# Side-chain preferences of an antibody Fv modelled against a plant ACT-like domain

The target is an ACT-like domain-containing bHLH transcription factor from *Miscanthus lutarioriparius*, possibly represented here by a single domain. The site is an acidic helical face with its neighbouring strand and loops. All structures and outcomes below are computed, and none is measured in a laboratory.

Target sequence: MQVTVETLGVQGSFLVNVFSDKSCPGLLVSVLEAFDELGLSVLQATASCADSFRLEAVGGENVADNVDEHVVKQAVLQAVRNCSESGSEQDEE

Starting Fv: VH: EVQLVQSGAEVKKPGASVKVSCKASGYSSDDFIMHWVRQAPGQGLEWMGRIMVGLGLTNYAQKFQGRVTMTRDTSISTAYMELSRLRSDDTAVYYCARGAGGYWGQGTLVTVSS VL: QSVLTQPPSVSEAPRQRVTISCSGSSSFSDNYVVHWYQQLPGKAPKLLIYYNNLRPAGVSDRFSGSKSGTSASLAISGLQSEDEADYYCAAKDFSKSTTVFGGGTKLTVL

Predicted complex (target, then binder):
């Protein structure tokens, strides 16, 4: 599982990329719940779910001023942890 | 500014159903998650479930499985919670909330009495 | 099914510090995030702390949160009479896509 997060512009928007070489049930739901728990709106998202999982999403309009790239990355990694615990190993970066 | 505005108070008889609405405004996107939480008089908060509004995907607390239905109409940015086979202990204020609870509706009192 | 345990009440003098605990089973240790809410009488809950220790804009830095093991804590420093309220913890379980609230704690400022 690979997760990257970049800040976009001055308005606190984030570009989030998630890749897994295993497609895991509920992975999309878990990522979207992480955004919701951080108060981030999903502005756009593209997902591909077949033999592997790839998600690219732009989120913004956060609730807390101190939400940065690290906080967002850790939230996504925590939200998807259960896919790893279901018999797959996650990369933590 | 984000606002969640709920439908008005309701009085129901045991065995009936109630459907509470929650209209969201001030969002830049329709892809969000709405939670429903209730509070009986003098009691604590109780999570009922959530709907992912953009996808229409639901998950309910086990206690309400089989009696609760959460839906939405994305064209008017509105989420709904319907509770069936009402009984007196369903008397409560019903709230909608977004995210970690950063935004809450004003609450809808549902009274179930004969 | 999961239960979050909070003390039913706590009290402390003005200008002092109080902590409110929120305890879960071992299943809450690593896979959950905790939020904290203040509820004034007759009002909807208000978010104080989310994601264990993050503070929303507009919430005083007198409020702080922490989580360790199966336990979480809300700390309120510099207590003021307007802090008298009910306080709830909630835990998000990502594996089940569920949230559970604690029973609530009534804070009295003496």
């Amino acid at each position: 599982m690979q997760v990257t997060v970049e800040t976009l512009g001055v308005q606190g928007s984030f570009l989030v990329n998630v890749f897994s070489d295993k497609s895991c049930p509920g992975l999309l739901v878990s990522v979207l719940e992480a955004f919701d728990e951080l108060g981030l709106s999903v502005l756009q998202a593209t997902a591909s779910c077949a033999d592997s999982f790839r998600l690219e999403a732009v989120g913004g309009e956060n609730v807390a001023d101190n939400v940065d790239e690290h906080v967002v990355k850790q939230a996504v990694l925590q939200a998807v942890r259960n896919c790893s615990e279901s018999g797959s190993e996650q990369d933590e970066e | 500014e984000v606002q969640l505005v709920q439908s008005g108070a309701e009085v129901k008889k045991p065995g009936a159903s109630v459907k509470v609405s929650c209209k969201a405004s001030g969002y830049s996107s329709d892809d969000f998650i709405m939670h429903w939480v209730r509070q009986a008089p003098g009691q604590g908060l109780e999570w009922m479930g959530r709907i992912m509004v953009g996808l229409g995907l639901t998950n309910y607390a086990q206690k309400f499985q089989g009696r609760v239905t959460m839906t939405r109409d994305t064209s008017i940015s509105t989420a709904y919670m319907e509770l069936s086979r009402l009984r007196s202990d369903d008397t409560a204020v019903y709230y909608c909330a977004r995210g970690a609870g950063g935004y809450w509706g004003q609450g809808t009192l549902v009274t179930v009495s004969s | 099914q999961s239960v979050l345990t909070q003390p039913p009440s706590v009290s402390e003098a003005p200008r002092q510090r109080v902590t409110i605990s929120c305890s879960g089973s071992s299943s809450f240790s690593d896979n959950y995030v905790v939020h904290w809410y203040q509820q004034l009488p007759g009002k909807a809950p208000k978010l104080l702390i989310y994601y264990n220790n993050l503070r929303p804009a507009g919430v005083s830095d007198r409020f702080s949160g922490s989580k360790s093991g199966t336990s979480a804590s809300l700390a309120i420093s510099g207590l003021q009479s307007e802090d008298e309220a009910d306080y709830y913890c909630a835990a998000k379980d990502f594996s089940k896509s569920t949230t559970v609230f604690g029973g609530g704690t009534k804070l009295t400022v003496l």

Numbering is sequential along each chain. Binder residues are labelled heavy or light, and unlabelled residues belong to the target. Initially, heavy R50 and light K92 form salt bridges with E33, light H35 hydrogen-bonds to E37, and light Y50, Y51 and F94 pack against the helices.

## 1. Heavy R98->Y/light A57->V

Heavy R98 in CDR-H3 grazes D36, G39, L40 and S41, while light A57 in CDR-L2 brushes D65. Incorporating both edits is predicted to reduce affinity sharply. The mutant has no reliable placement on the target. Losing a positive charge near D36 may matter, but the edits cannot be separated.

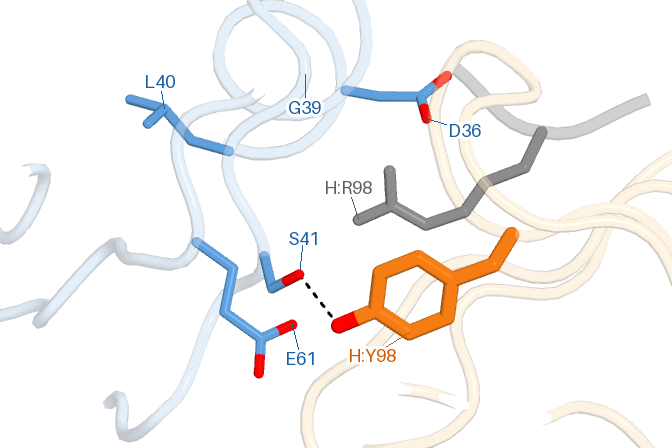
Heavy R98->Y near D36, G39, L40, S41 and E61, with the old side chain gray, the new one orange and target residues blue. In every panel, a dashed line is a polar contact in that particular model; a bond that most other predictions lack is treated as absent in the text.

## 2. Light Y51->F

Light Y51 in CDR-L2 rests against E37, L38 and A75. With phenylalanine, predicted binding is about the same, and the starting design is retained. The ring keeps all three contacts, suggesting that the hydroxyl contributes little at this stage.

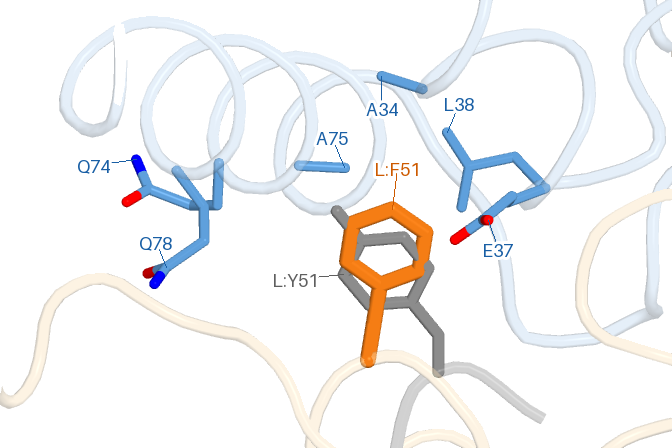
Light Y51->F beside E37, L38, A75 and Q78.

## 3. Heavy M52->I

Heavy M52 in CDR-H2 covers V29 and L32. Were the binder to take on isoleucine, predicted binding would improve, and this mutant becomes the best design so far. Heavy I52 touches only V29, but hydrogen bonds appear from heavy A100 to the D36 backbone and from light N31 to Q78, while light D30 loses its bond to Q78. The shorter, branched side chain may let the Fv seat better.

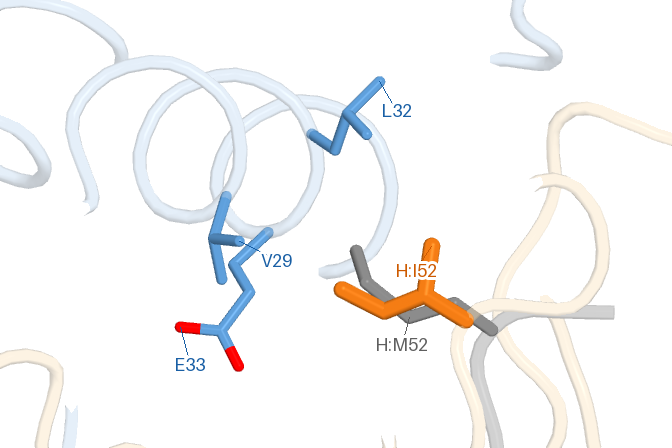
Heavy M52->I beside V29, L32 and E33.

## 4. Light Y32->K/light A57->E

Light Y32 in CDR-L1 hydrogen-bonds through its backbone to Q78, and light A57 makes a backbone bond with V63. Incorporating the pair is expected to reduce affinity. Light K32 keeps its bond, but light E57 has no lasting contact and light N31 releases Q78. Glutamate may suit this acidic target poorly, although either edit could be responsible.

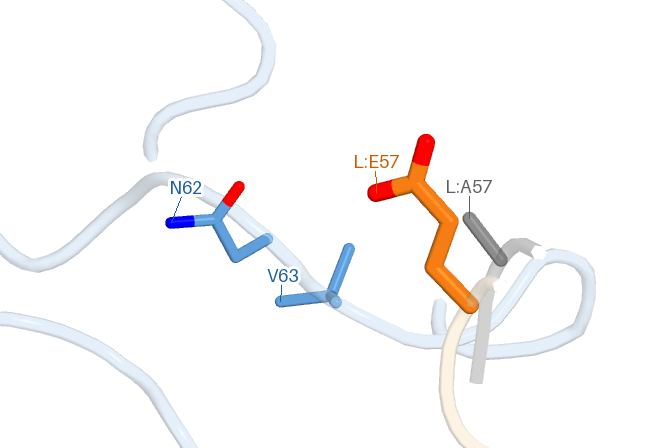
Light A57->E near N62 and V63.

## 5. Heavy T58->G/light R55->G

Heavy T58 in CDR-H2 has no persistent target contact, and light R55 in CDR-L2 only skims A64. This mutant is predicted to bind more loosely than the best design so far. Heavy G58 stays clear and light G55 brushes N66, while hydrogen bonds to D36 and Q78 disappear elsewhere. The glycines may loosen the loops that position other residues.

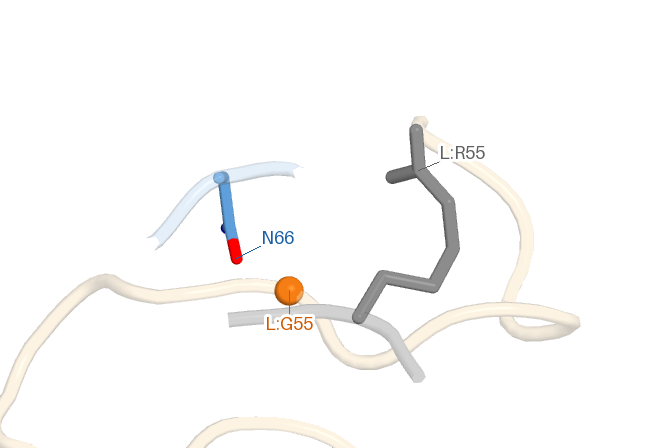
Light R55->G near N66.

## 6. Heavy I33->L

Heavy I33 in CDR-H1 lies against E33 and D36. With leucine, the predicted result is a large loss of binding. Heavy L33 keeps both contacts and adds a backbone hydrogen bond to D36, whereas light V33 and light H35 stop packing on E37. The local contacts do not explain the loss, though the different branching may shift the Fv on the helix.

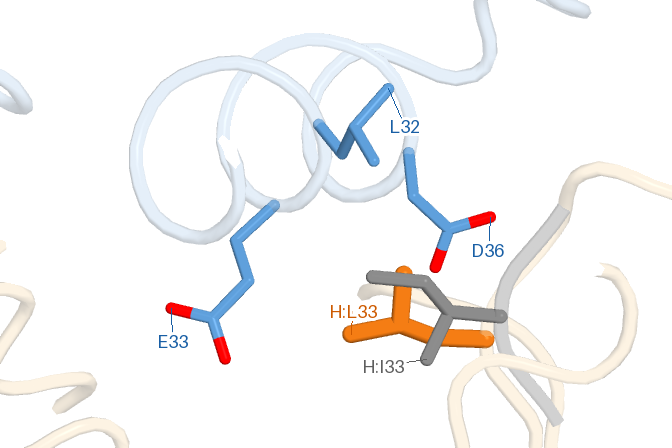
Heavy I33->L beside L32, E33 and D36.

## 7. Light Y51->E/light L54->I

Light Y51 now hydrogen-bonds to Q78 as well as covering E37, L38 and A75, and nearby light L54 grazes L38, N66, V67 and V71. Incorporating these edits is predicted to reduce affinity greatly. No dependable complex emerges. A carboxylate beside E37 and a nonpolar patch is a plausible cause, but it is not tested alone.

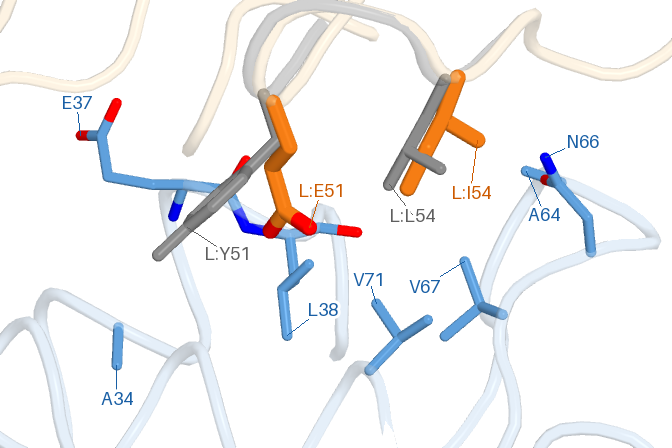
Light Y51->E/light L54->I, laid onto the earlier design's pose, near E37, L38, N66, V67 and V71.

## 8. Heavy N59->W

Heavy N59 in CDR-H2 makes no consistent contact with the target. The tryptophan mutant is predicted to bind far more loosely. Its position on the target is uncertain, so contacts offer no explanation. The bulky ring might disturb neighbouring binder residues.

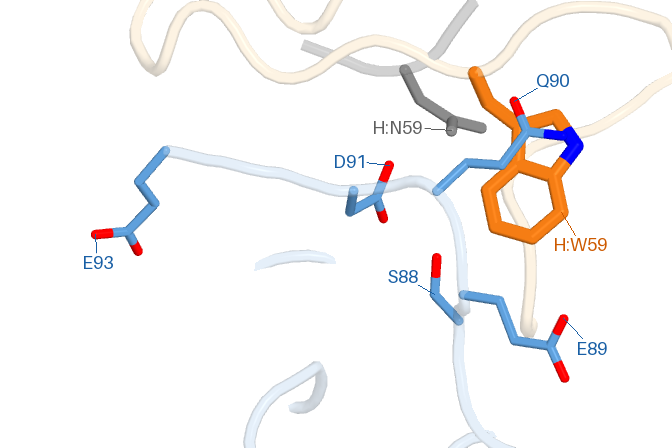
Heavy N59->W with S88, E89, Q90, D91 and E93.

## 9. Light Y50->F

Light Y50, a framework residue, packs against L38, V63 and A64 and hydrogen-bonds to the A64 backbone. Were it phenylalanine, predicted binding would weaken. The ring still meets L38 and A64, but the hydrogen bond and V63 contact vanish, as do some contacts elsewhere with D36, E37 and Q78. The hydroxyl probably anchors this target loop.

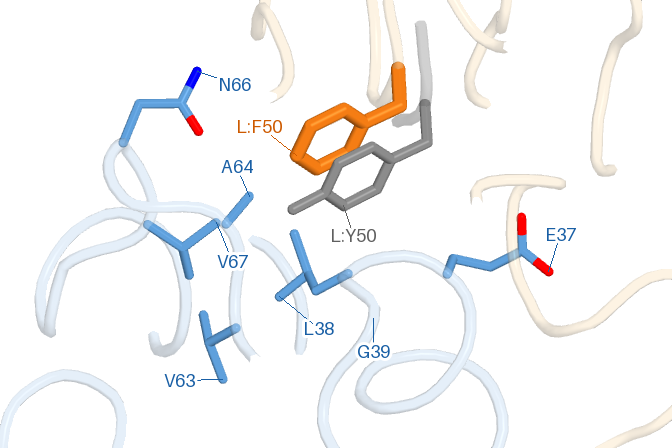
Light Y50->F beside L38, V63 and A64.

## 10. Light Y51->V

Light Y51 spans E37, L38 and A75 and bonds to Q78. Incorporating valine is expected to reduce affinity markedly. Light V51 keeps E37 and L38 but reaches neither A75 nor Q78. Since phenylalanine was tolerated in the starting design, the position appears to need a ring large enough to bridge both helices.

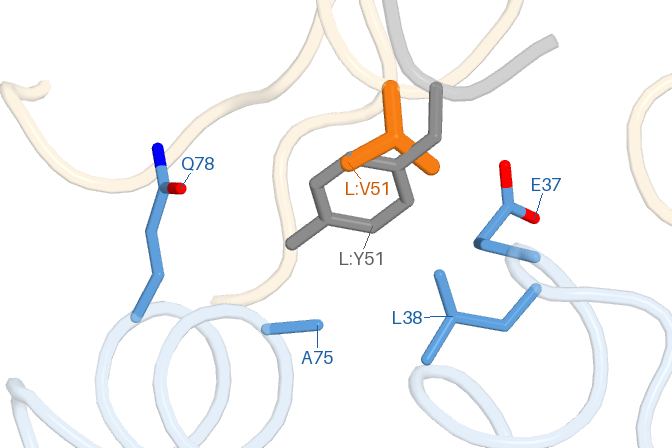
Light Y51->V with E37, L38, A75 and Q78.

## 11. Heavy S29->D

Heavy S29 in CDR-H1 sits at the edge of V42 and L43. The aspartate mutant is predicted to bind much more loosely than the best design so far. Heavy D29 holds no contact, and hydrogen bonds to D36 and Q78 are lost elsewhere. Aspartate may be unable to replace serine's hydroxyl, which bonds to the V42 backbone in the starting design.

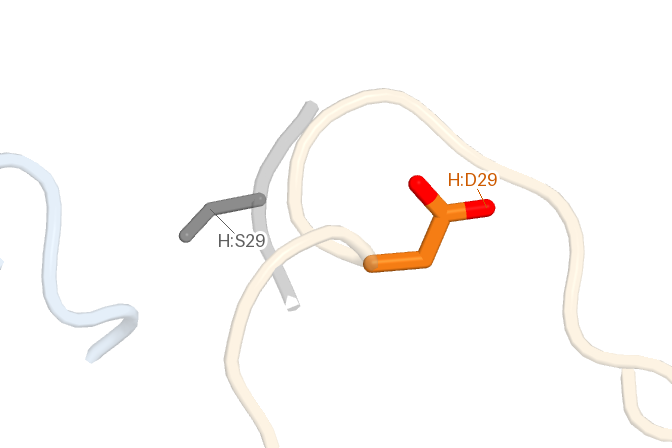
Heavy S29->D, with the old binder laid onto the new pose and no target residue close enough to draw.

## 12. Heavy G101->N

Heavy G101 in CDR-H3 has no sustained target contact. Were it asparagine, predicted binding would improve, and the edit is carried forward alongside heavy I52. Heavy N101 settles against G39. Because that target residue lacks a side chain, it probably leaves room for a modest one from the binder.

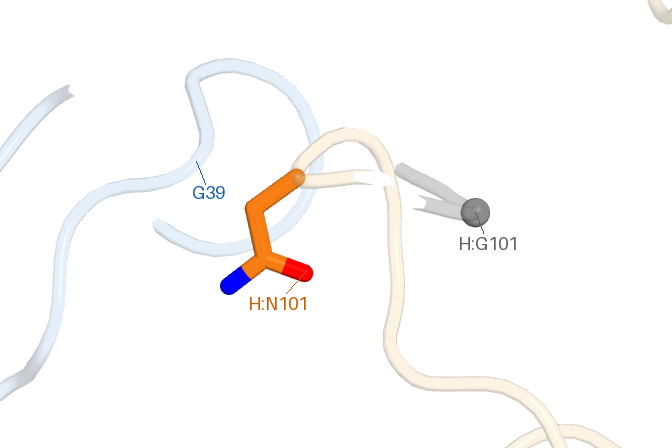
Heavy G101->N beside G39, with the old binder laid onto the new pose.

## 13. Heavy D31->S/light K92->L

Heavy D31 in CDR-H1 rests on V42, while light K92 in CDR-L3 lies along E33 and E37 and forms a salt bridge with E33. Incorporating both edits is predicted to reduce affinity severely. Heavy S31 loses V42, and light L92 keeps the packing without the salt bridge. Light D30 also loses a salt bridge with R81. An uncompensated charge on E33 is a likely cause, though this pair alone cannot establish it.

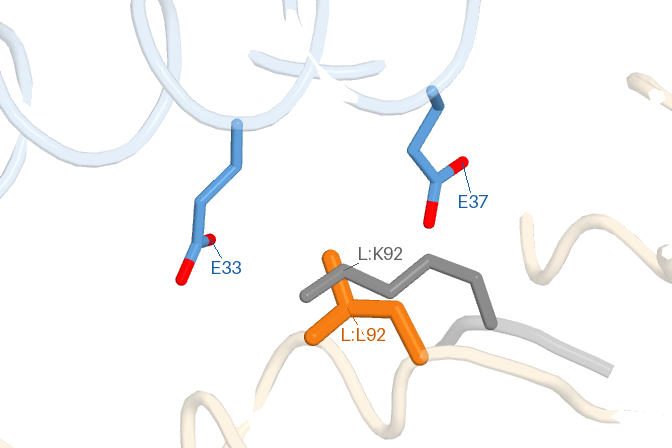
Light K92->L beside E33 and E37.

## 14. Heavy D31->S

Here only heavy D31, which packs on V42, changes. The mutant is predicted to bind about as well as the best design so far, and is not adopted. Serine keeps the V42 contact, so the carboxylate seems dispensable. This points to light K92->L as the source of the preceding loss.

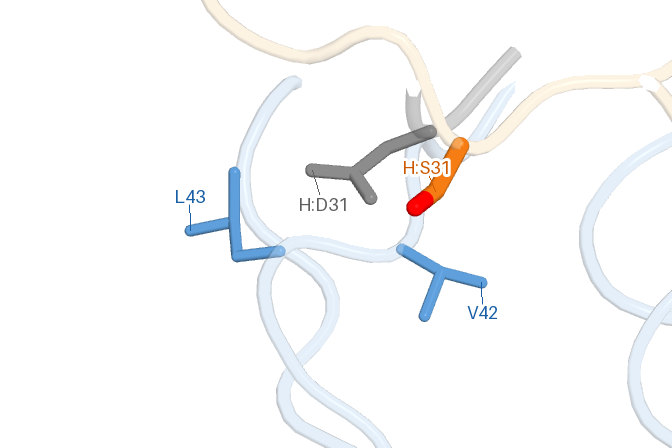
Heavy D31->S beside V42 and L43.

## 15. Heavy D31->S/heavy F32->Y

Heavy D31 contacts V42, and its CDR-H1 neighbour heavy F32 just reaches S41. With both edits, the predicted result is improved binding, and the pair is kept. Heavy S31 stays on V42 and heavy Y32 has no stable target contact, yet light P56 and light A57 now engage N62. Because serine alone changes little, tyrosine probably contributes indirectly, perhaps only in combination with it.

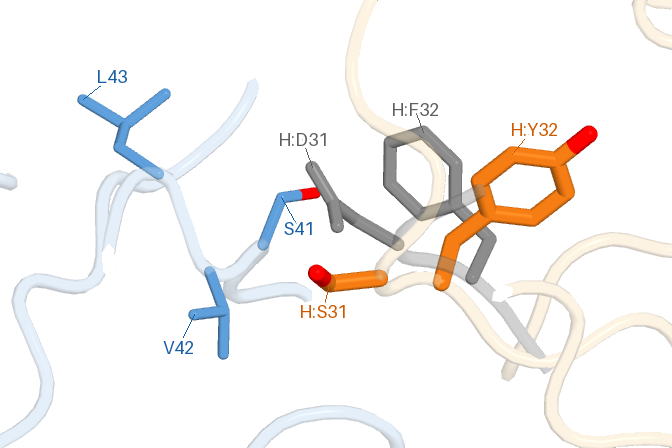
Heavy D31->S/heavy F32->Y near S41, V42 and L43.

## The final design and the target's preferences

The best design overall carries heavy D31->S/F32->Y/M52->I/G101->N. It is predicted to bind far better than the starting Fv, with a confidently modelled interface.

Final Fv: VH: EVQLVQSGAEVKKPGASVKVSCKASGYSSDSYIMHWVRQAPGQGLEWMGRIIVGLGLTNYAQKFQGRVTMTRDTSISTAYMELSRLRSDDTAVYYCARGANGYWGQGTLVTVSS VL: QSVLTQPPSVSEAPRQRVTISCSGSSSFSDNYVVHWYQQLPGKAPKLLIYYNNLRPAGVSDRFSGSKSGTSASLAISGLQSEDEADYYCAAKDFSKSTTVFGGGTKLTVL

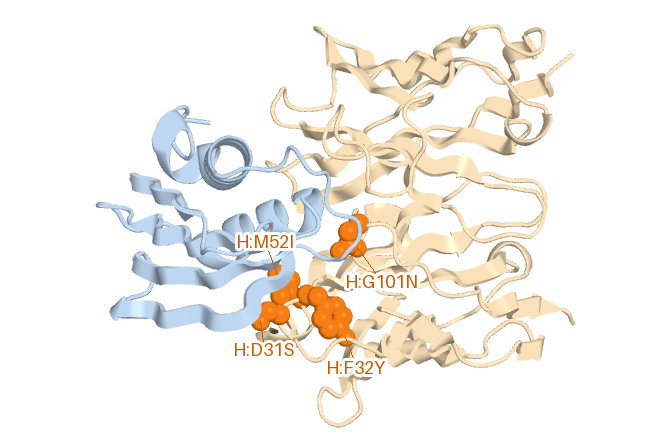
The final complex, with the target pale blue, the binder pale orange and side chains that differ from the start as orange spheres.

On the acidic helix, the predictions favor positive charge facing E33, supplied by light K92 and heavy R50, while heavy H35 and light H35 hydrogen-bond to D36 and E37 respectively. They favor isoleucine at heavy 33, over E33 and D36, and at heavy 52, over V29. Light 51 needs an aromatic ring reaching from L38 to A75, and light 50 prefers tyrosine, whose hydroxyl can bond to the A64 backbone. Light F94 packs across both helices, and light CDR-L1 holds Q78 and R81.

At the periphery, the predictions favor serine at heavy 29, asparagine at heavy 101 against G39, and serine with tyrosine at heavy 31 and 32. They disfavor leucine at heavy 33 or light 92, valine at light 51, aspartate at heavy 29 and tryptophan at heavy 59. Paired edits suggest, less firmly, avoiding glutamate or glycine substitutions in CDR-L2 and keeping heavy R98.